User: Which surface of the target does this nanobody cover? The target is a SiaC family regulatory phosphoprotein domain-containing protein from Bacteroidota.

Target sequence: MEDLFYEATHSTPGIALNSSTGTIELYGRSIPENAMNVYKPVLNWLDKYSVQPKETTTLNFKIEFFNTSSSKFILQILKKLEELHRQNFEVKVNWFYNDEDILDLAEDYKELVKIPFAFHEAVLK

Starting nanobody: EVQLVESGGGTVQPGGSLRLSCEVSGTIKLIIQKGWDRQAPGKQRELVATISALGVINYADSVKGRFAISRDKDKNTVYLEMNNLKPEDTAVYYCDVLRLLAEDVVEVKSWGQGTQVTVSS

Here is the predicted structure of the unmutated complex.
Amino acid sequence: MEDLFYEATHSTPGIALNSSTGTIELYGRSIPENAMNVYKPVLNWLDKYSVQPKETTTLNFKIEFFNTSSSKFILQILKKLEELHRQNFEVKVNWFYNDEDILDLAEDYKELVKIPFAFHEAVLK
Amino acid sequence: EVQLVESGGGTVQPGGSLRLSCEVSGTIKLIIQKGWDRQAPGKQRELVATISALGVINYADSVKGRFAISRDKDKNTVYLEMNNLKPEDTAVYYCDVLRLLAEDVVEVKSWGQGTQVTVSS
Repeated sequence: MEDLFYEATHSTPGIALNSSTGTIELYGRSIPENAMNVYKPVLNWLDKYSVQPKETTTLNFKIEFFNTSSSKFILQILKKLEELHRQNFEVKVNWFYNDEDILDLAEDYKELVKIPFAFHEAVLK
Repeated sequence: EVQLVESGGGTVQPGGSLRLSCEVSGTIKLIIQKGWDRQAPGKQRELVATISALGVINYADSVKGRFAISRDKDKNTVYLEMNNLKPEDTAVYYCDVLRLLAEDVVEVKSWGQGTQVTVSS
């Protein structure tokens, strides 16, 4: 299967989907008017990747800012990783944050999805 | 579940100001948006302002530049500062929240009882 890469814009995240390493990276800002157009390719890629996943799949979450419509798709991504974890594959979420609001929200996501999270304070701008 | 208590409504003259408050309690995990709607007599409910969990703000065109939404995370409270009020702003104002449920990734909206704002001379 192919790797996918989308460059960040002012309003949409950068996306790097690497099947050979099992690494998913999201970064930048996510304030799209149509979040489905942004995230559907990620969800579709994950469905295809999950047929023959790597022993370890890692999400590097580096989004510095995201809107309400993005929130639903972020949970959908995490639920797909949770399904891999239920199938006894290793999963890891590295959530990078630069303020208390992001960390508080990330901890809410962690409580709703039964997979390992690590939180990293960083400069994301 | 989620409990929302609005306050700060009342009667003011045109050009006046009011500050609405909404205290949010109960099951507050993964609230992804807080906001204000309003409904004038005989009219459909309309969105006034929203603020996302990370602070993305949106306003209805009719209130831009006059209304300001804000929040206090420590008090789980959302505010609507209304300035330069006009008779057209007369309505019941409702606080609302949008929450994600994990099982089905479903959005659930809850709102309060509303607070009356009346702008008259």

Expert: It covers a mostly helical face. Numbering sequentially along each chain, the target offers Phe65 and Phe66 in a loop, a helical stretch from Thr68 to Lys79, and another from Asp101 to Leu112 that mixes acidic and hydrophobic side chains. All structures and binding effects here are computed, not measured, and may be mistaken. Each variant is compared with the baseline, the best design so far.

User: Take the binder mutations Ile32 to His, Val56 to Phe and Ala102 to Leu. Ile32 contacts the target's Thr68 and Ser71, Val56 its Phe65 and Asn67, and Ala102 its Leu112. Beneficial, detrimental or neutral?

Expert: Strongly detrimental, by prediction. No reliable bound arrangement emerges, so there are no new contacts to read. Enlarging three interface residues may cause crowding, but none can be singled out.

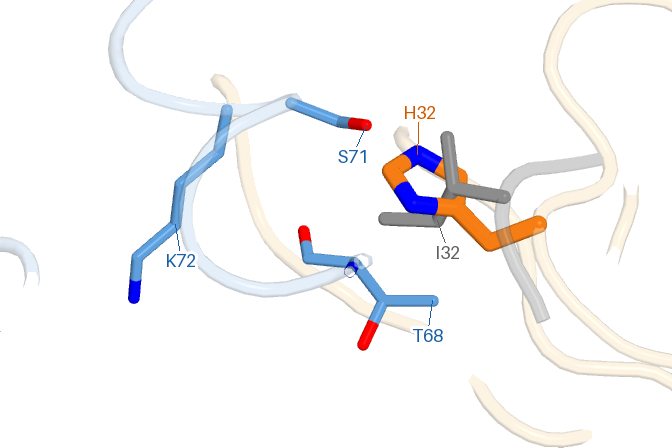
Ile32 to His near the target's Thr68, Ser71 and Lys72, with the old side chain gray, the new one orange and target residues blue. Throughout, dashed lines are the polar contacts of just the one model drawn; some don't hold up in repeat predictions, and the text doesn't count them.

User: What about Ile32 to Tyr, Ser52 to Ala and Leu54 to Met? Ile32 sits on Thr68, Ser52 grazes it, and Leu54 nestles among the target's Phe65, Phe66, Asp101, Ile102 and Leu105. Is this a better binder?

Expert: No, it is predicted to be poorer. Tyr32 loses Ser71 and a backbone hydrogen bond to Thr68, Ala52 makes no lasting contact, and Met54 misses Phe66 and Asp101. Flexible methionine may fill this hydrophobic patch less snugly than branched leucine.

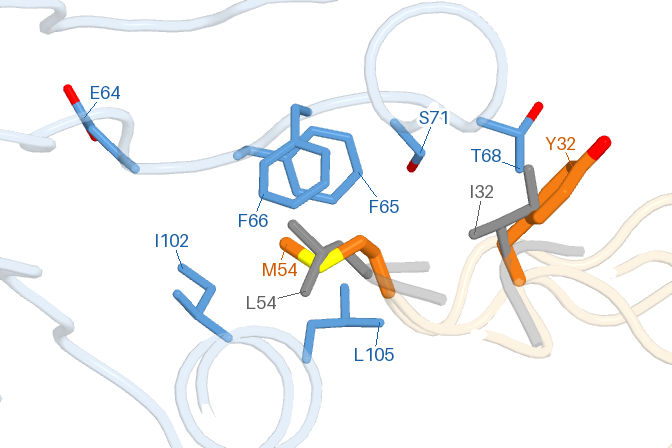
Leu54 to Met and Ile32 to Tyr, with target residues including Phe65, Phe66, Thr68 and Leu105.

User: How does a variant with Ile28 to Thr, Leu101 to Glu and Val106 to Thr rank? Leu101 brushes the target's Leu75, and the other two have no stable contact.

Expert: Above the baseline in predicted binding, so all three mutations carry forward. The new residues hardly engage the target, but the binder's Ala102 gains a backbone hydrogen bond to the target's Lys79, and Val105 now rests against that lysine too. Making these peripheral positions polar may help the CDR3 loop settle.

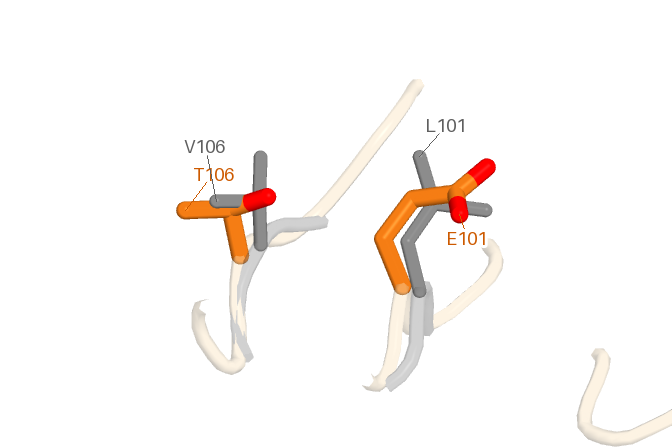
Leu101 to Glu and Val106 to Thr, with no target residue close enough to draw.

User: Is binding lower or higher after Gln33 to Leu and Leu100 to Phe? Gln33 hydrogen-bonds to the target's Thr68, and Leu100 lies against its Ser71, Lys72 and Leu75.

Expert: Lower, as modelled. Leucine cannot replace glutamine's side-chain hydrogen bond, and the binder's Ile32 also loses its bond to Thr68. Phe100 reaches only the partners leucine already has, so its bulk seems to add little.

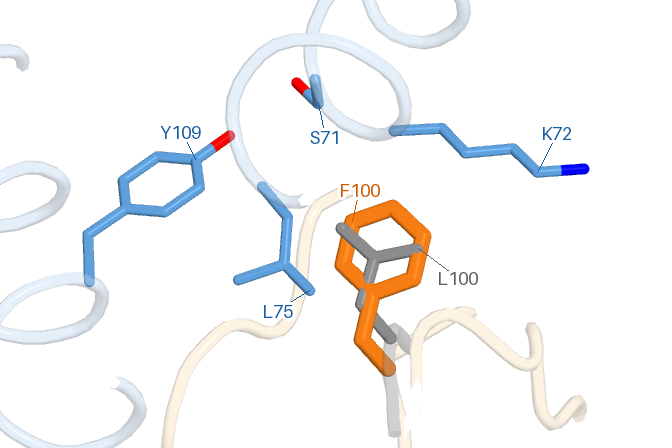
Leu100 to Phe beside the target's Ser71, Lys72, Leu75 and Tyr109.

User: Which label fits Ser52 to Asp, Leu54 to Thr and Ala102 to Gly? Ser52 skims the target's Phe66 and Thr68, Leu54 fills the patch beside Phe66, and Ala102 contacts Lys79 and Leu112.

Expert: Detrimental, in the prediction. Asp52 and Thr54 form hydrogen bonds to the target's backbone at Thr68 and Phe66, respectively. However, Thr54 falls short of Asp101 and Leu105, and Gly102 gives up Leu112 and the bond to Lys79. The new polar contacts apparently fail to repay the lost packing.

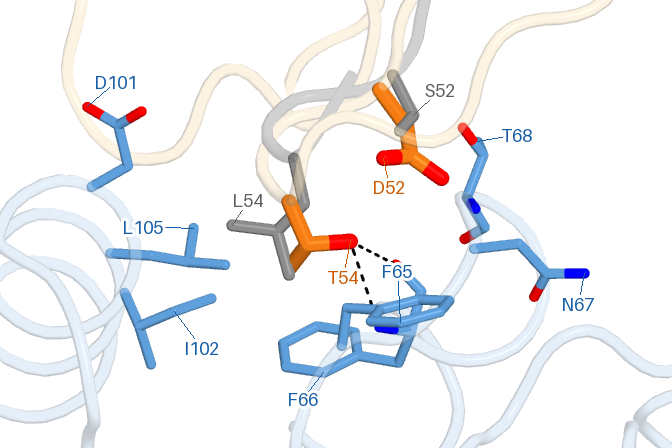
Leu54 to Thr and Ser52 to Asp, with target residues including Phe66, Asn67, Thr68 and Leu105.

User: Do Lys29 to Asn and Leu100 to Trp make a better binder? Lys29 forms a salt bridge with the target's Glu111, and Leu100 covers Ser71, Lys72 and Leu75.

Expert: No, a poorer one is expected. Neutral Asn29 touches Leu112 but forfeits the salt bridge. Trp100 adds a hydrogen bond to Ser71, while the binder's Ile32 and Gln33 lose theirs to Thr68. The missing charge could be responsible, or the large ring could be nudging CDR1 aside.

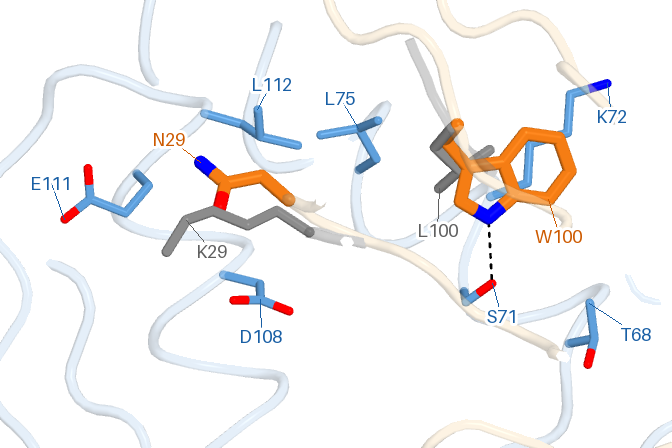
Leu100 to Trp and Lys29 to Asn, with target residues including Ser71, Leu75, Glu111 and Leu112.

User: Where do Leu30 to Met and Leu100 to Tyr rank? Leu30 contacts the target's Asp108, Tyr109 and Leu112, with a backbone hydrogen bond to Asp108. Leu100 has the same partners as before.

Expert: Far below the baseline, by prediction. Both keep their partners, Met30 adds Leu105, and Tyr100 hydrogen-bonds to the backbone of Lys72. Yet the binder's Ala102 loses Lys79 and Leu112, and its Glu107 leaves Lys72. The longer side chains may displace CDR3.

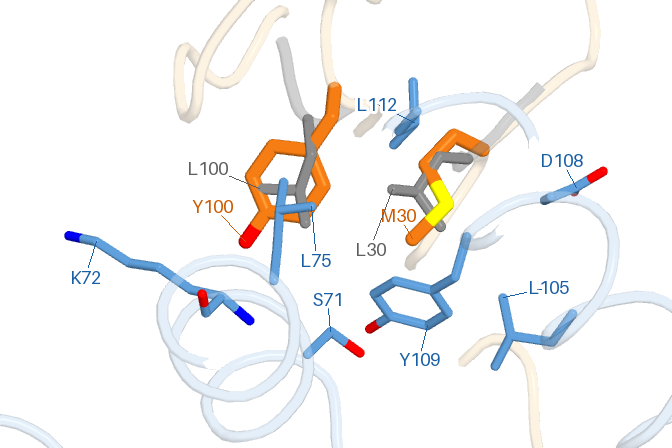
Leu30 to Met and Leu100 to Tyr, with target residues including Lys72, Leu75, Asp108 and Tyr109.

User: Is binding lower or higher with Leu54 to Phe and Val56 to Phe? Both touch the target's Phe65, with Leu54 extending to Asp101 and Leu105, and Val56 to Asn67.

Expert: Predicted binding is lower. Phe56 also reaches the target's Ile31, but Phe54 loses Asp101. Nearby, the binder's Ala53 leaves Leu105 and its Lys73 loses a salt bridge with Asp104. Aromatic rings suit a phenylalanine patch chemically, but these may prop the surfaces apart.

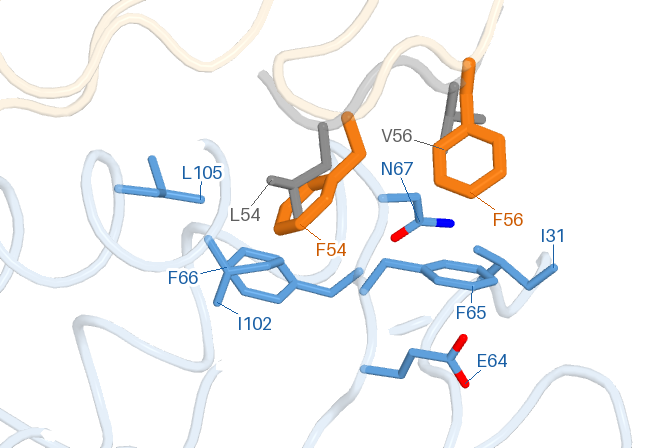
Leu54 to Phe and Val56 to Phe, with target residues including Ile31, Phe65, Phe66 and Asn67.

User: How would you label Ile32 to Thr, Leu54 to Phe and Leu98 to Asp? Ile32 contacts the target's Thr68 and Ser71, Leu54 occupies the hydrophobic patch, and Leu98 just reaches Thr68.

Expert: Detrimental, as computed. Thr32 hydrogen-bonds to Thr68 but loses Ser71, Phe54 again misses Asp101, and Asp98 has no lasting partner. The binder's Gln33 also lets go of Thr68. Thinner packing there may outweigh a new salt bridge from the binder's Glu107 to Lys72.

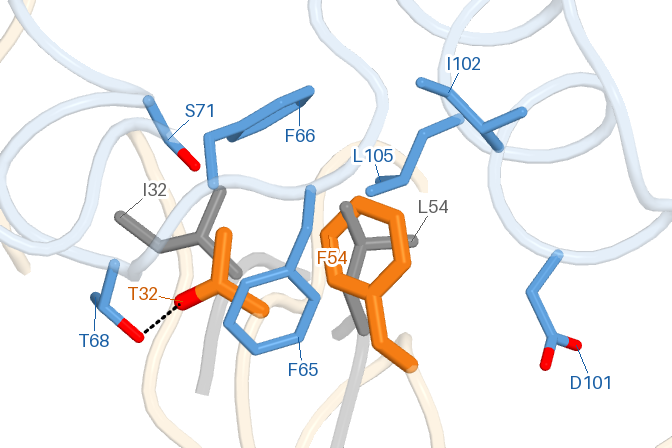
Leu54 to Phe and Ile32 to Thr, with target residues including Phe65, Phe66, Thr68 and Ser71.

User: Is the binder better with Leu100 to Arg, Ala102 to Gly and Glu107 to Gln? Leu100 and Glu107 both contact the target's Lys72, while Ala102 meets Lys79 and Leu112.

Expert: No, it is predicted to be much poorer, and no trustworthy complex emerges. Adding a positive charge and removing a negative one beside Lys72 is plausibly unfavorable, and glycine may loosen the loop.

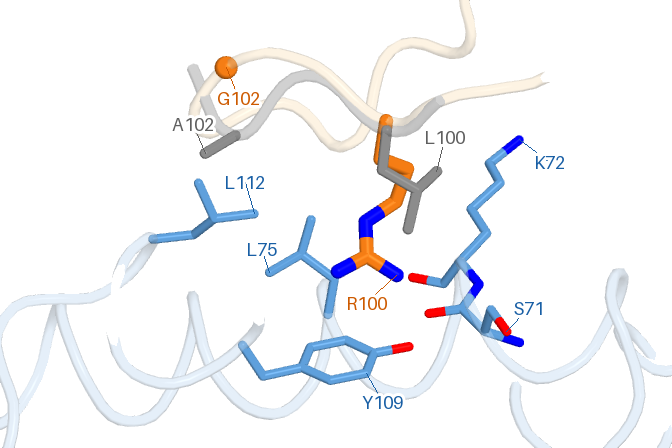
Leu100 to Arg and Ala102 to Gly, laid onto the earlier design's pose near the target's Lys72, Leu75 and Leu112.

User: How do Ala53 to Ser, Leu54 to Arg and Val56 to Thr rank? Ala53 rests on the target's Leu105, Val56 on Phe65 and Asn67, and Leu54 spans Phe65 to Leu105.

Expert: Below the baseline in the prediction. Arg54 finds a salt bridge with the target's Asp99 and a hydrogen bond to the backbone of Glu64, but abandons Phe66, Asp101 and Leu105. Ser53 and Thr56 make only glancing contact. Polar side chains seem a poor cover for this greasy surface.

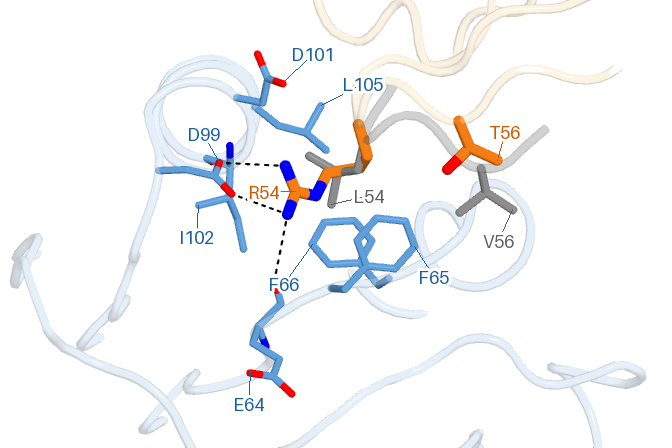
Leu54 to Arg and Val56 to Thr, with target residues including Glu64, Phe65, Asp99 and Leu105.

User: Is binding lower or higher after Asp104 to Asn and Lys109 to Arg? Neither of these CDR3 residues has a stable target contact.

Expert: Higher, by prediction, and both mutations join the baseline. Neither new residue engages the target. The binder's Lys29 regains a salt bridge with Asp108 seen in the starting design, while Ile32's hydrogen bond to Thr68 and some packing by Gln33 and Glu107 disappear. Less negative charge might suit the acidic helix, but the contacts do not clearly explain the gain.

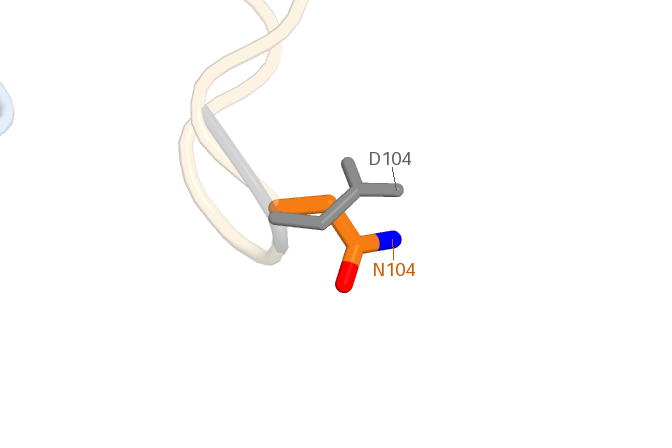
Asp104 to Asn, with no target residue near enough to draw.

User: Choose a label for Ile32 to Pro, Leu54 to Ile and Glu103 to Pro. Ile32 lies on the target's Thr68 and Ser71, Leu54 sits in its patch, and Glu103 grazes Lys79.

Expert: The predicted effect is strongly detrimental. Pro32 loses Thr68, Ile54 loses Asp101 and Leu105, and Pro103 still only grazes Lys79. The binder's Lys29 also breaks from Asp108. Prolines may distort the loops, and isoleucine, branching closer to the backbone, may lack leucine's reach.

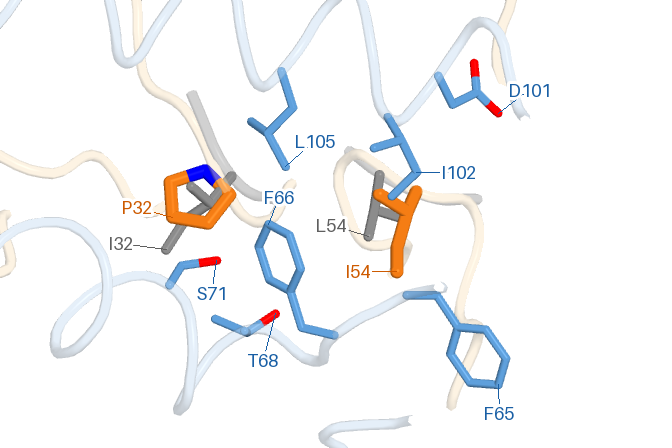
Leu54 to Ile and Ile32 to Pro, with target residues including Phe66, Thr68, Ser71 and Leu105.

User: Do the binder mutations Ile31 to Ala, Ala102 to Glu and Val105 to Ile improve it? Ile31 brushes the target's Leu105, Ala102 contacts Lys79 and Leu112, and Val105 lies along Lys72, Leu75, Gln76 and Lys79.

Expert: No, it is expected to bind far more weakly. Ala31 has no lasting contact, Glu102 keeps Leu112 but loses the hydrogen bond to Lys79, and Ile105 loses Lys72. Lys29 again separates from Asp108. The larger side chains may unseat CDR3, or trimming Ile31 may unsettle CDR1.

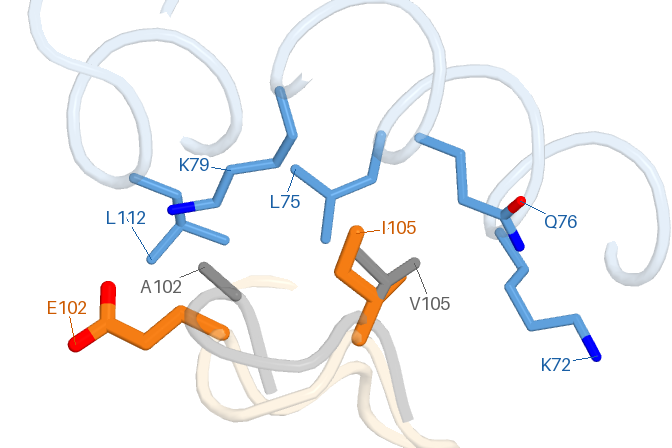
Val105 to Ile and Ala102 to Glu beside the target's Lys72, Leu75, Gln76, Lys79 and Leu112.

User: How do the binder's Ile31 to Ser and Leu54 to Tyr rank? Ile31 lightly touches the target's Leu105, and Leu54 contacts Phe65, Phe66, Asp101, Ile102 and Leu105.

Expert: Far below the baseline, as modelled. Tyr54 keeps every partner except Asp101, Ser31 skims Asp108, and the binder's Lys29 loses packing against Glu111. These small changes do not explain so large a drop, though Ile31 may support the shape of CDR1.

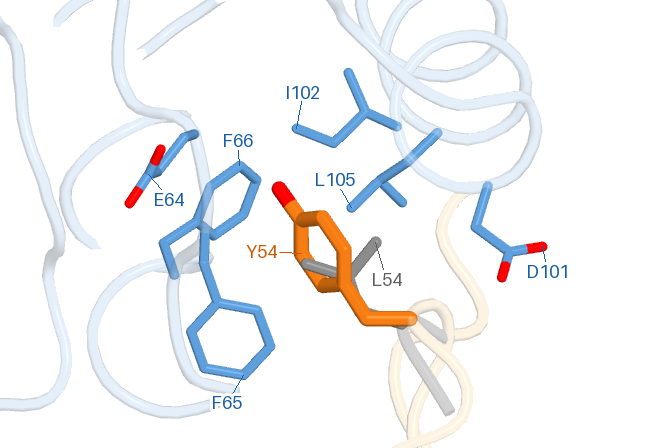
Leu54 to Tyr among the target's Glu64, Phe65, Phe66, Asp101, Ile102 and Leu105.

User: Which design is best overall, and what does this target want?

Expert: The best combines Ile28 to Thr, Leu101 to Glu, Asp104 to Asn, Val106 to Thr and Lys109 to Arg. It is predicted to bind far better than the start, with a confidently modelled interface.

Final sequence: EVQLVESGGGTVQPGGSLRLSCEVSGTTKLIIQKGWDRQAPGKQRELVATISALGVINYADSVKGRFAISRDKDKNTVYLEMNNLKPEDTAVYYCDVLRLEAENVTEVRSWGQGTQVTVSS

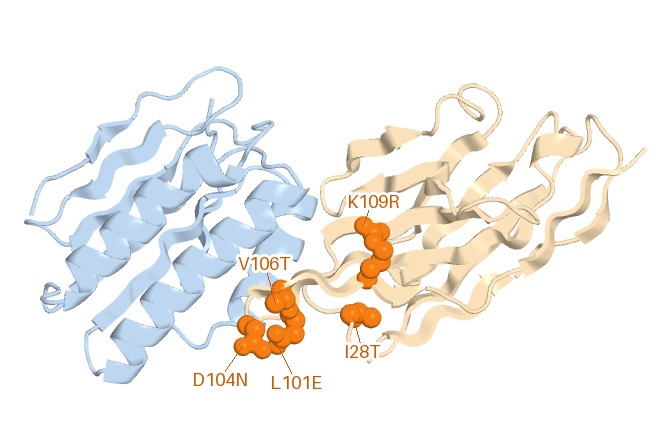
The whole final complex, with the target pale blue, the binder pale orange and side chains that differ from the start as orange spheres.

The predictions favor compact hydrophobic side chains at the core. The binder's Leu54, flanked by Ala53 and Val56, fills the target's patch of Phe65, Phe66, Ile102 and Leu105. Leu30 covers Tyr109 and Leu112, Ile32 covers Thr68 and Ser71, and Leu100 and Val105 lie along Lys72 and Leu75. Small Ala102 touches Leu112 while its backbone bonds to Lys79.

They also favor positive charge facing the acidic helix: the binder's Lys29 pairs with Asp108 and Glu111, and its framework residues Arg71 and Lys73 pair with Asp101, Lys73 also reaching Asp104.

Because mutations come in groups, individual effects remain inferences. Still, the predictions argue against aromatics or arginine at binder positions 54 and 100, replacing Ile32 or Ala102, shrinking Ile31, and trading hydrophobic packing for polar contacts. The predicted gains come from polar substitutions at the periphery that leave the core side chains in place.